Minibinder design against a Zunongwangia STAS/SEC14 domain-containing protein

The target is a STAS/SEC14 domain-containing protein from Zunongwangia.

Target sequence: MRLSDSKYIDQVIEIIDYDFGIYYFLDDIIVSEMHEGITFNWACAEKVIADAKRILGEDCRPHYISNRIHEYYTVSQDWLKFFNNRYFLKSFSVITSHPSGMMNLIFERMFYRRKIFQVASIHEAFQHIKELQQEKTN

Starting binder: SKIKEILREKLKDGFRDLKDFHDKFPENKKLAEKIKKSLLELAKAVFPDDKEYNSLVKEVDEMGLLIN

Predicted structure:
Amino acid sequence: MRLSDSKYIDQVIEIIDYDFGIYYFLDDIIVSEMHEGITFNWACAEKVIADAKRILGEDCRPHYISNRIHEYYTVSQDWLKFFNNRYFLKSFSVITSHPSGMMNLIFERMFYRRKIFQVASIHEAFQHIKELQQEKTN
Amino acid sequence: SKIKEILREKLKDGFRDLKDFHDKFPENKKLAEKIKKSLLELAKAVFPDDKEYNSLVKEVDEMGLLIN
Repeated sequence: MRLSDSKYIDQVIEIIDYDFGIYYFLDDIIVSEMHEGITFNWACAEKVIADAKRILGEDCRPHYISNRIHEYYTVSQDWLKFFNNRYFLKSFSVITSHPSGMMNLIFERMFYRRKIFQVASIHEAFQHIKELQQEKTN
Repeated sequence: SKIKEILREKLKDGFRDLKDFHDKFPENKKLAEKIKKSLLELAKAVFPDDKEYNSLVKEVDEMGLLIN
């Protein structure tokens, strides 16, 4: 299911269809849907980061949802470049039931410094973020 | 070093995830072997010394995580 087919499309500020994937920019949330067969690397990420800064603010630290509808590959060690440039995500959620999506998750977990959450649907991804936003220090 | 100890544990977690992948998708044997090869190549890059590399591979094998 694509985000554009969900009720959450009404919250989208801007949609950018890059050569490598469709990105949906919401308030404090970014959703990605990579195209079939692409390799996502730092050059791809730089384009997204530039647009995220323009749309969500220079110092944005959004929640990120990777909606893995299609088979694609990541240069997972490039997550190190993300952190070396002092970029951060409030959370990182992956929607996948496909083997390729799980393969990417395996390697991304090795290089991403915080937890990556696997969720079953777009709705679960947004509910998870809502719970994180409501979580308070005890 | 402390960094090598952290990387060793992350590599072991990668092999645990490989086992989980293999168990969930037993029909996708070719992709599982590709993941295994990539994890071993990464392990060799992190531990170029044969003693450290072989120690890691032996431990992963003893844990039942080197799918065959």

Every structure here is predicted, and the binding outcomes are computed from those structures, not measured.

1. The first design combines Phe21Glu, Leu31Met and Ser38Thr. In the starting binder, Phe21 rests on target Pro99 and Met102, Leu31 on target Pro99 and Met103, and Ser38 on target Phe107. Binding-wise, the variant is predicted to be impaired. It has no reliable placement on the target. Burying a charge in place of Phe21 is a plausible cause, though the edits cannot be separated. The starting binder remains the incumbent.

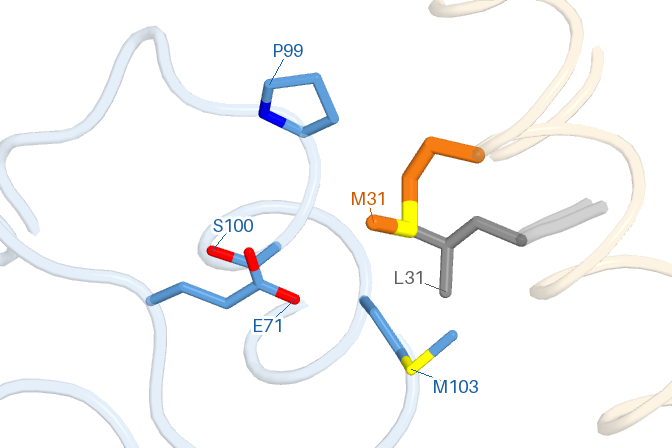
Leu31Met near target Glu71, Pro99, Ser100 and Met103, with the old side chain gray, the new one orange and target residues blue. These views use one predicted model apiece and draw its polar contacts as dashes; the text goes by what most predictions agree on, which may be fewer bonds.

2. The edits are Asp20Glu, Asn28Glu and Leu39Phe. Asp20 grazes target Met102, Asn28 grazes target Pro99, and Leu39, in helix 2, lies against target Phe107 and Met110. With these installed, the design is predicted to be a far superior binder and becomes the incumbent. Phe39 adds target Ile106, as does binder Phe21, while binder Leu42 loses target Met110. Glu28 settles on target Pro99, and Glu20 has no lasting partner. Fuller hydrophobic coverage may explain the gain, but no edit is isolated.

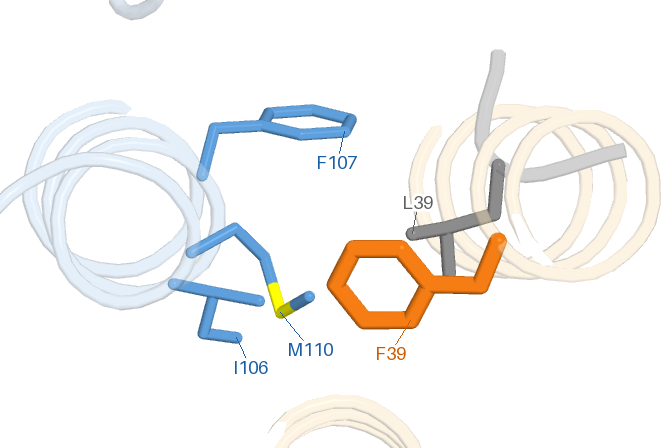
Leu39Phe with target Ile106, Phe107 and Met110.

3. Leu18Phe and Ser38Tyr change a helix 1 residue that skims target Ile106 and a helix 2 residue on target Phe107. The computed call is better, and both edits carry forward. Tyr38 stays on target Phe107, while Phe18 makes no consistent contact. Elsewhere, Glu20 takes over from Lys24 on target Met102, Leu11 leaves target Met110, and Phe39 leaves target Phe107. These mixed shifts do not clearly explain the gain.

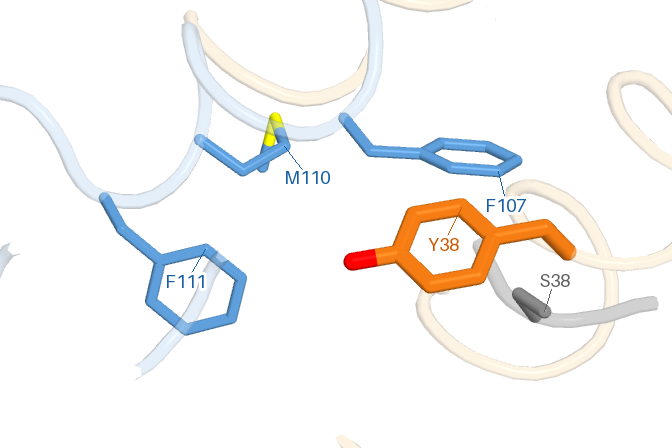
Ser38Tyr with target Phe107, Met110 and Phe111.

4. Lys10Leu replaces a helix 1 lysine that hydrogen-bonds to the backbone of target Arg109 and leans on target Met110. Predicted binding is about flat against the incumbent, so Lys10 stays. Leu10 keeps the packing without the hydrogen bond, suggesting that this bond adds little or that leucine compensates for it.

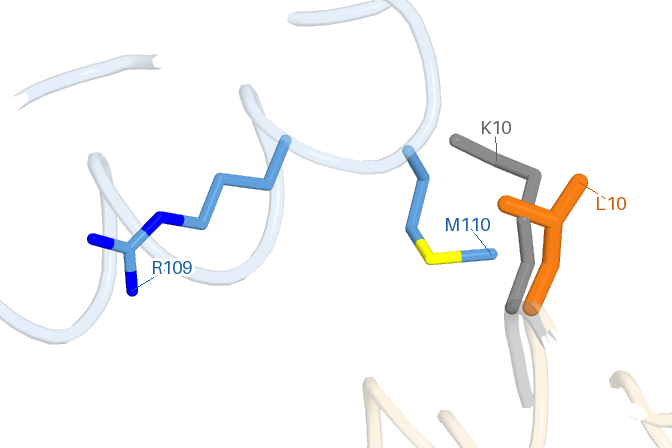
Lys10Leu with target Arg109 and Met110.

5. This design carries Asp17Glu, Glu20Asp and Leu31Arg. Asp17 touches target Ile106 and forms a salt bridge with target Arg109. Glu20 touches target Met102 and hydrogen-bonds to target Gln118, and Leu31 covers target Pro99 and Met103. Following these edits, the binder is expected to bind more weakly, and the incumbent stands. Glu17 preserves both interactions, and Arg31 adds target Ser100 and a salt bridge to target Glu71, but Asp20 loses both partners. The shorter reach at 20, or a charge beside nonpolar residues at 31, may outweigh the new bridge.

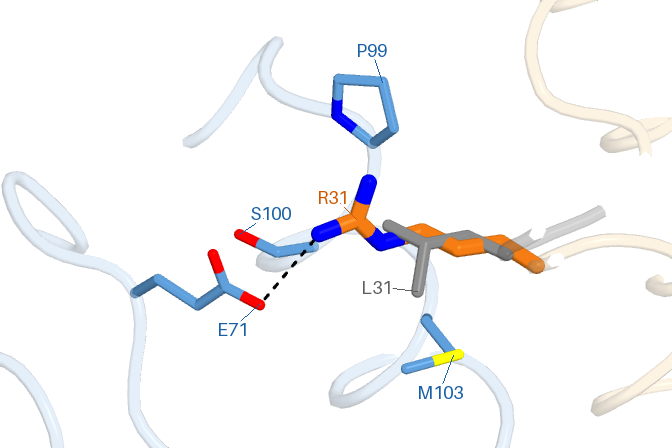
Leu31Arg with target Glu71, Pro99, Ser100 and Met103.

6. Lys10Trp, Glu28Phe and Phe39Ile come together. Lys10 meets target Arg109 and Met110, Glu28 meets target Pro99, and Phe39 spans target Ile106 and Met110. In predicted binding, the variant is severely impaired, and it is dropped. Trp10 lies on target Met110 and Phe111, hydrogen-bonding to the former's backbone, and Phe28 keeps target Pro99. However, Ile39 only brushes target Met110, and the binder loses its Asp17 salt bridge and Glu20 packing. Extra contact around target Phe111 apparently cannot offset these losses.

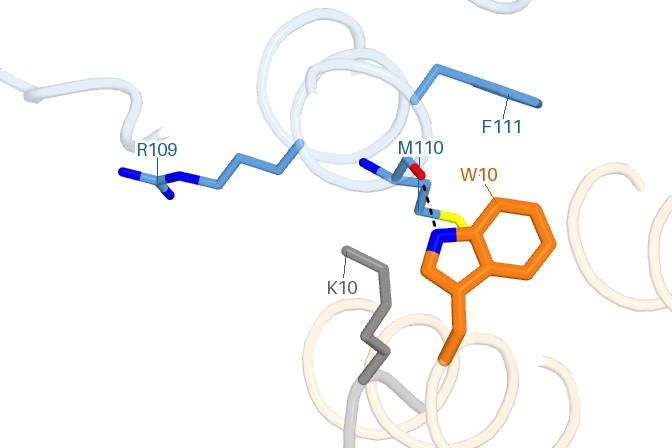
Lys10Trp with target Arg109, Met110 and Phe111.

7. The edits are Lys24Ser, Glu28Phe and Phe39Asp. Lys24 hydrogen-bonds to target Thr96, Glu28 sits on target Pro99, and Phe39 on target Ile106 and Met110. With these installed, the design is modelled as a far inferior binder and is set aside. No dependable bound arrangement emerges. Aspartate is costly to strip of water against nonpolar side chains, making it a likely contributor, and serine may be too short to replace the lysine.

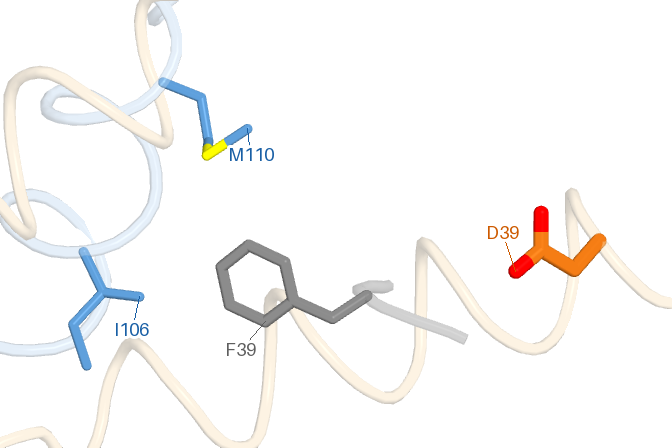
Phe39Asp laid onto the earlier design's pose, with target Ile106 and Met110.

8. Phe25Asn and Lys34Gln alter a loop residue on target Pro99 and Met102 and a helix 2 residue that just reaches target Met103. The predicted call is far worse, and neither edit is kept. The binder's position becomes uncertain. Since Lys34 makes so little contact, exchanging the Phe25 ring for a small polar amide seems the likelier cause.

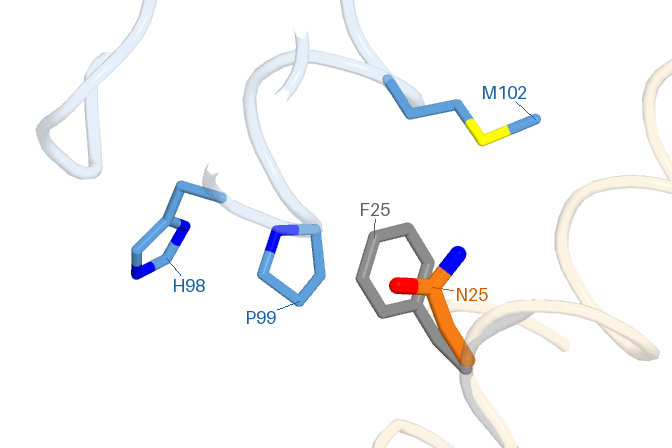
Phe25Asn laid onto the earlier design's pose, with target His98, Pro99 and Met102.

9. This design combines Phe21Met, Lys24Gly and Leu31Asn. Phe21 covers target Pro99, Met102 and Ile106, Lys24 bonds to target Thr96, and Leu31 contacts target Pro99 and Met103. Computed binding is sharply down against the incumbent, which stays. The complex is too uncertain to read contacts from. Reduced hydrophobic coverage and a helix-loosening glycine could both contribute.

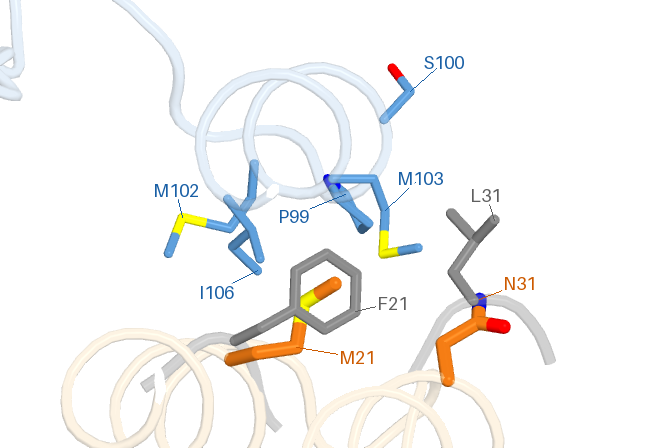
Phe21Met and Leu31Asn with target Pro99, Ser100, Met102, Met103 and Ile106.

10. Leu31Tyr alone changes the helix 2 residue lying on target Pro99 and Met103. Following this edit, the binder is predicted to bind more strongly and becomes the incumbent. Tyr31 retains both contacts, adds target His98 and Ser100, and hydrogen-bonds to target Glu71. Binder Lys34 also settles against target Met103. Tyrosine probably suits this border of the site because its ring covers nonpolar surface while its hydroxyl reaches a polar partner.

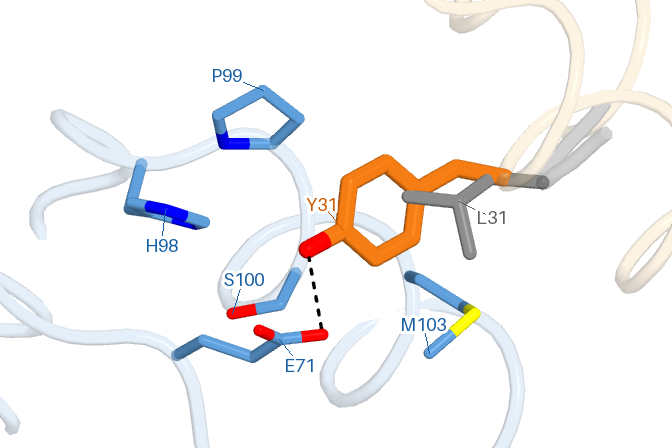
Leu31Tyr with target Glu71, His98, Pro99, Ser100 and Met103.

11. Asp17Leu replaces the helix 1 carboxylate that touches target Ile106 and pairs with target Arg109. Binding-wise, the variant is predicted to be greatly impaired, so Asp17 stays. No trustworthy placement is found. Leucine is similar in size but cannot form a salt bridge, which suggests that the charge pair helps hold the binder in register.

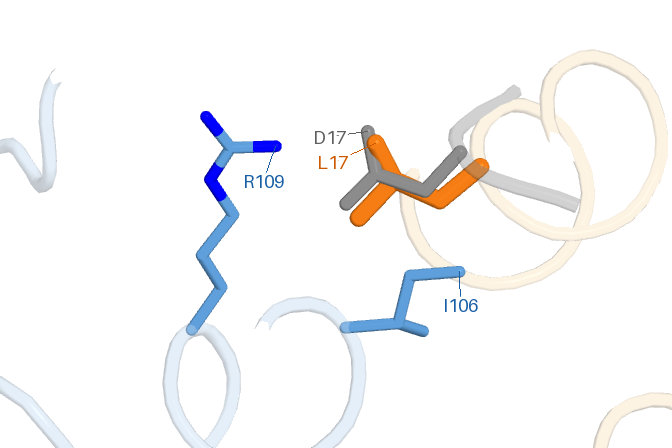
Asp17Leu with target Ile106 and Arg109.

12. Tyr38Ser restores the starting residue where tyrosine lies against target Phe107. With it installed, the design is expected to be a roughly equivalent binder, and the incumbent keeps Tyr38. Ser38 still touches target Phe107, and binder Phe39 regains that contact, perhaps compensating. The tyrosine ring appears dispensable here. Leu18Phe may therefore have mattered in design 3, although it is not tested alone.

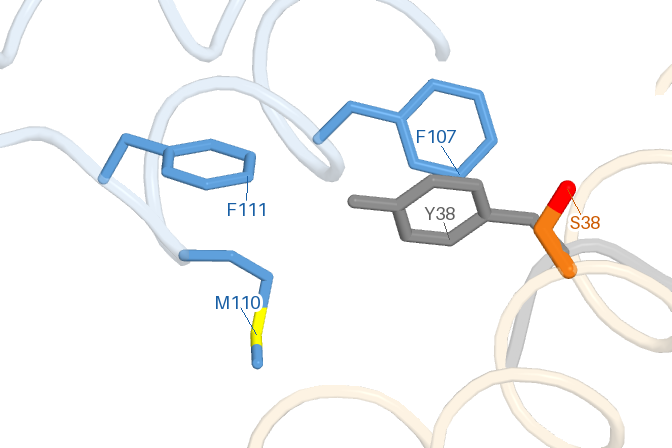
Tyr38Ser with target Phe107, Met110 and Phe111.

13. Leu42Val shortens a helix 2 side chain in glancing contact with target Met110. The computed call is essentially no difference, and Leu42 is retained. Val42 makes the same marginal contact, so this position probably bears little of the interface.

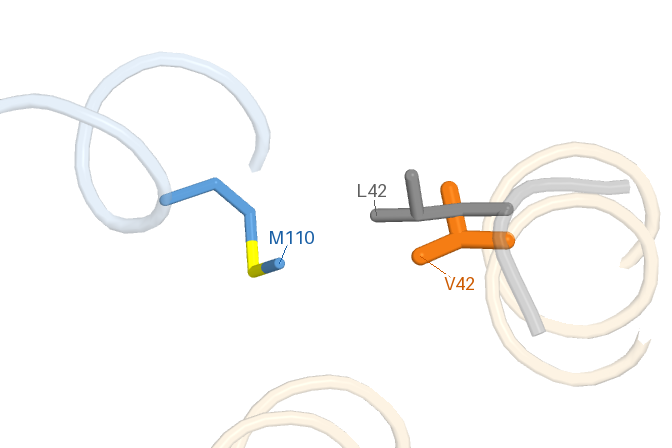
Leu42Val with target Met110.

14. Phe21Val changes the helix 1 ring spanning target Pro99, Met102 and Ile106. Modelled binding is far down against the incumbent, and the edit is discarded. Val21 reaches only target Met102. Binder Glu20 also loses target Met102 and Gln118, and binder Lys24 loses its bond to target Thr96. The ring seems both to fill the hydrophobic surface and to position its polar neighbours.

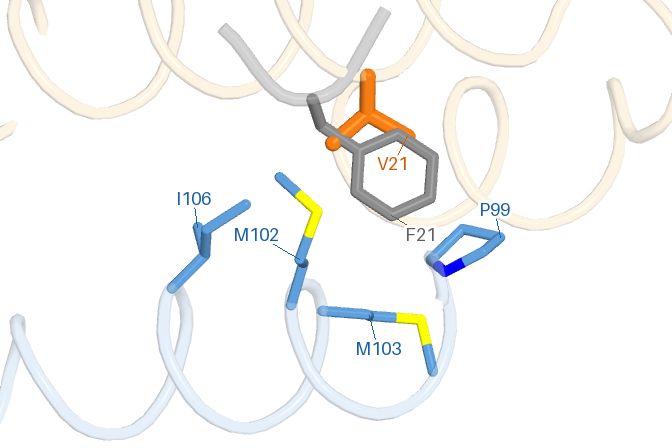
Phe21Val with target Pro99, Met102, Met103 and Ile106.

15. Phe39Tyr adds a hydroxyl to the ring resting on target Ile106 and Met110. Following this edit, the binder is predicted to bind much more weakly, so Phe39 stays. Tyr39 keeps both contacts and gains a hydrogen bond to the backbone of target Ile106, so the contacts alone do not explain the drop. Burying the hydroxyl may cost more than that bond returns.

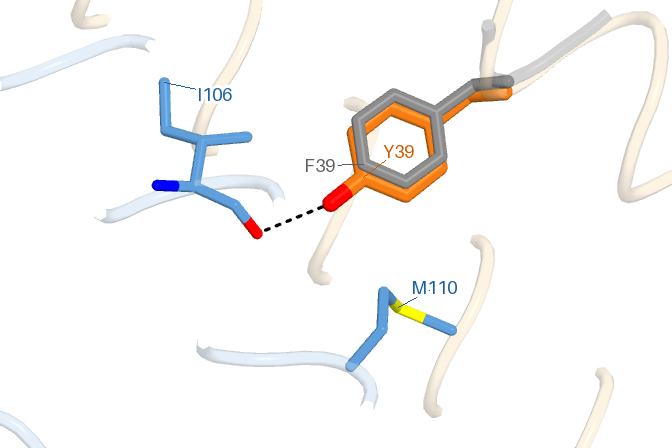
Phe39Tyr with target Ile106 and Met110.

16. Asp17Met and Glu20Arg replace two helix 1 acids, the first contacting target Ile106 and Arg109, the second target Met102 and Gln118. In computed binding, the variant is heavily impaired, and it is not kept. Met17 touches the same partners without a salt bridge. Arg20 keeps target Met102 but loses the hydrogen bond and brings positive charge near target Arg109. Lost attraction and added repulsion probably combine.

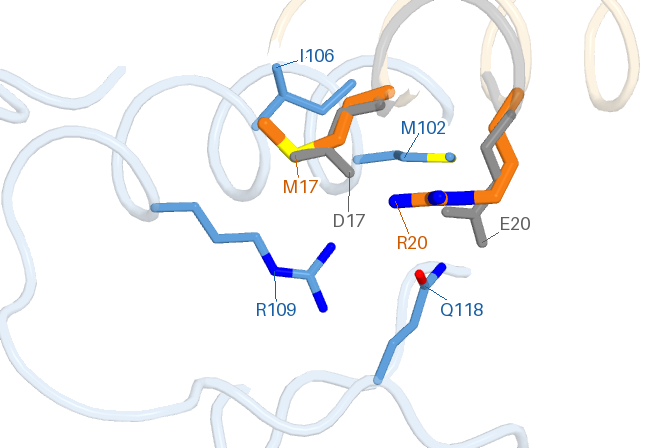
Asp17Met and Glu20Arg with target Met102, Ile106, Arg109 and Gln118.

17. Tyr38Ser is paired with Asp50Pro. Tyr38 contacts target Phe107, while Asp50, in helix 3, has no regular target partner. With both installed, the design is predicted to be about an equivalent binder, and the incumbent stands. Binder Ser38 and Phe39 both touch target Phe107, as in design 12. Pro50 stays off the interface, which may be why it is tolerated.

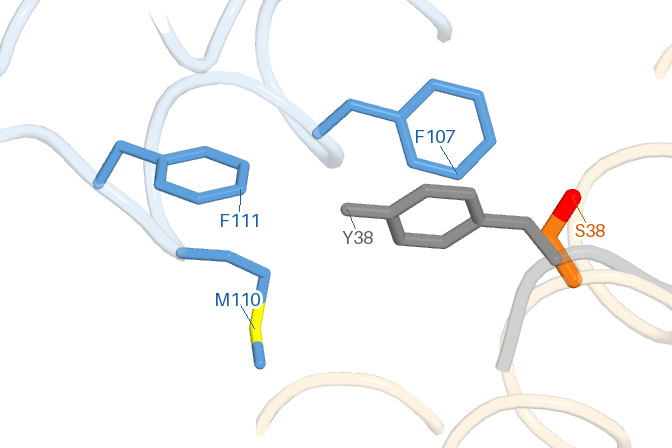
Tyr38Ser with target Phe107, Met110 and Phe111.

18. The edits are Phe25Lys and Tyr31Leu. Phe25 covers target Pro99 and Met102, and Tyr31 engages target Glu71, His98, Pro99, Ser100 and Met103. The predicted call is far worse, and both are dropped. No convincing complex forms in the model. Leucine undoes the edit of design 10, but earlier incumbents accommodate it, so a charge replacing the Phe25 ring probably adds to the loss.

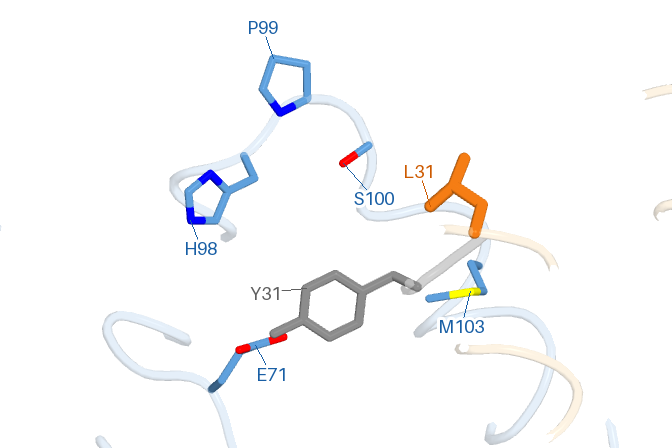
Tyr31Leu with target Glu71, His98, Pro99, Ser100 and Met103.

The best overall is design 10, carrying Leu18Phe, Asp20Glu, Asn28Glu, Leu31Tyr, Ser38Tyr and Leu39Phe. It is predicted to bind far better than the start, with a confidently modelled interface.

Final binder: SKIKEILREKLKDGFRDFKEFHDKFPEEKKYAEKIKKYFLELAKAVFPDDKEYNSLVKEVDEMGLLIN

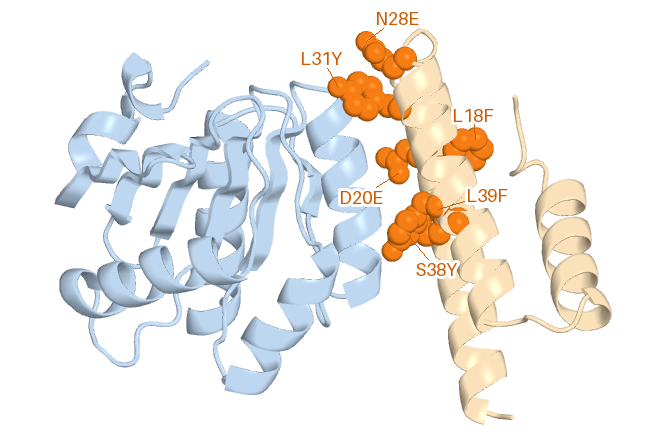
The whole final complex, with the target pale blue, the binder pale orange and side chains that differ from the start as orange spheres.

The predictions favor a binder that covers the nonpolar helical face formed by target Pro99, Met102, Met103, Ile106, Phe107 and Met110. Phenylalanines at binder positions 21 and 39 have the clearest support. Phe25 also appears important, though the evidence comes from combined edits, and Ile35 lies on this face but is untested.

Around that core, they favor tyrosine at binder position 31, reaching target Glu71, and an acid at 17, paired with target Arg109. Less certainly, they favor the long polar side chains of binder Glu20 and Lys24 near target Gln118 and Thr96. Binder positions 10, 38, 42 and 50 each accept a substitution with little predicted effect.

The predictions argue against shrinking the ring at binder position 21, putting charged or polar groups at 21, 25 or 39, removing the acid at 17, and placing positive charge near target Arg109. An added hydrogen bond is not enough by itself: tyrosine is favored at the polar border and strongly disfavored at position 39 in the hydrophobic core.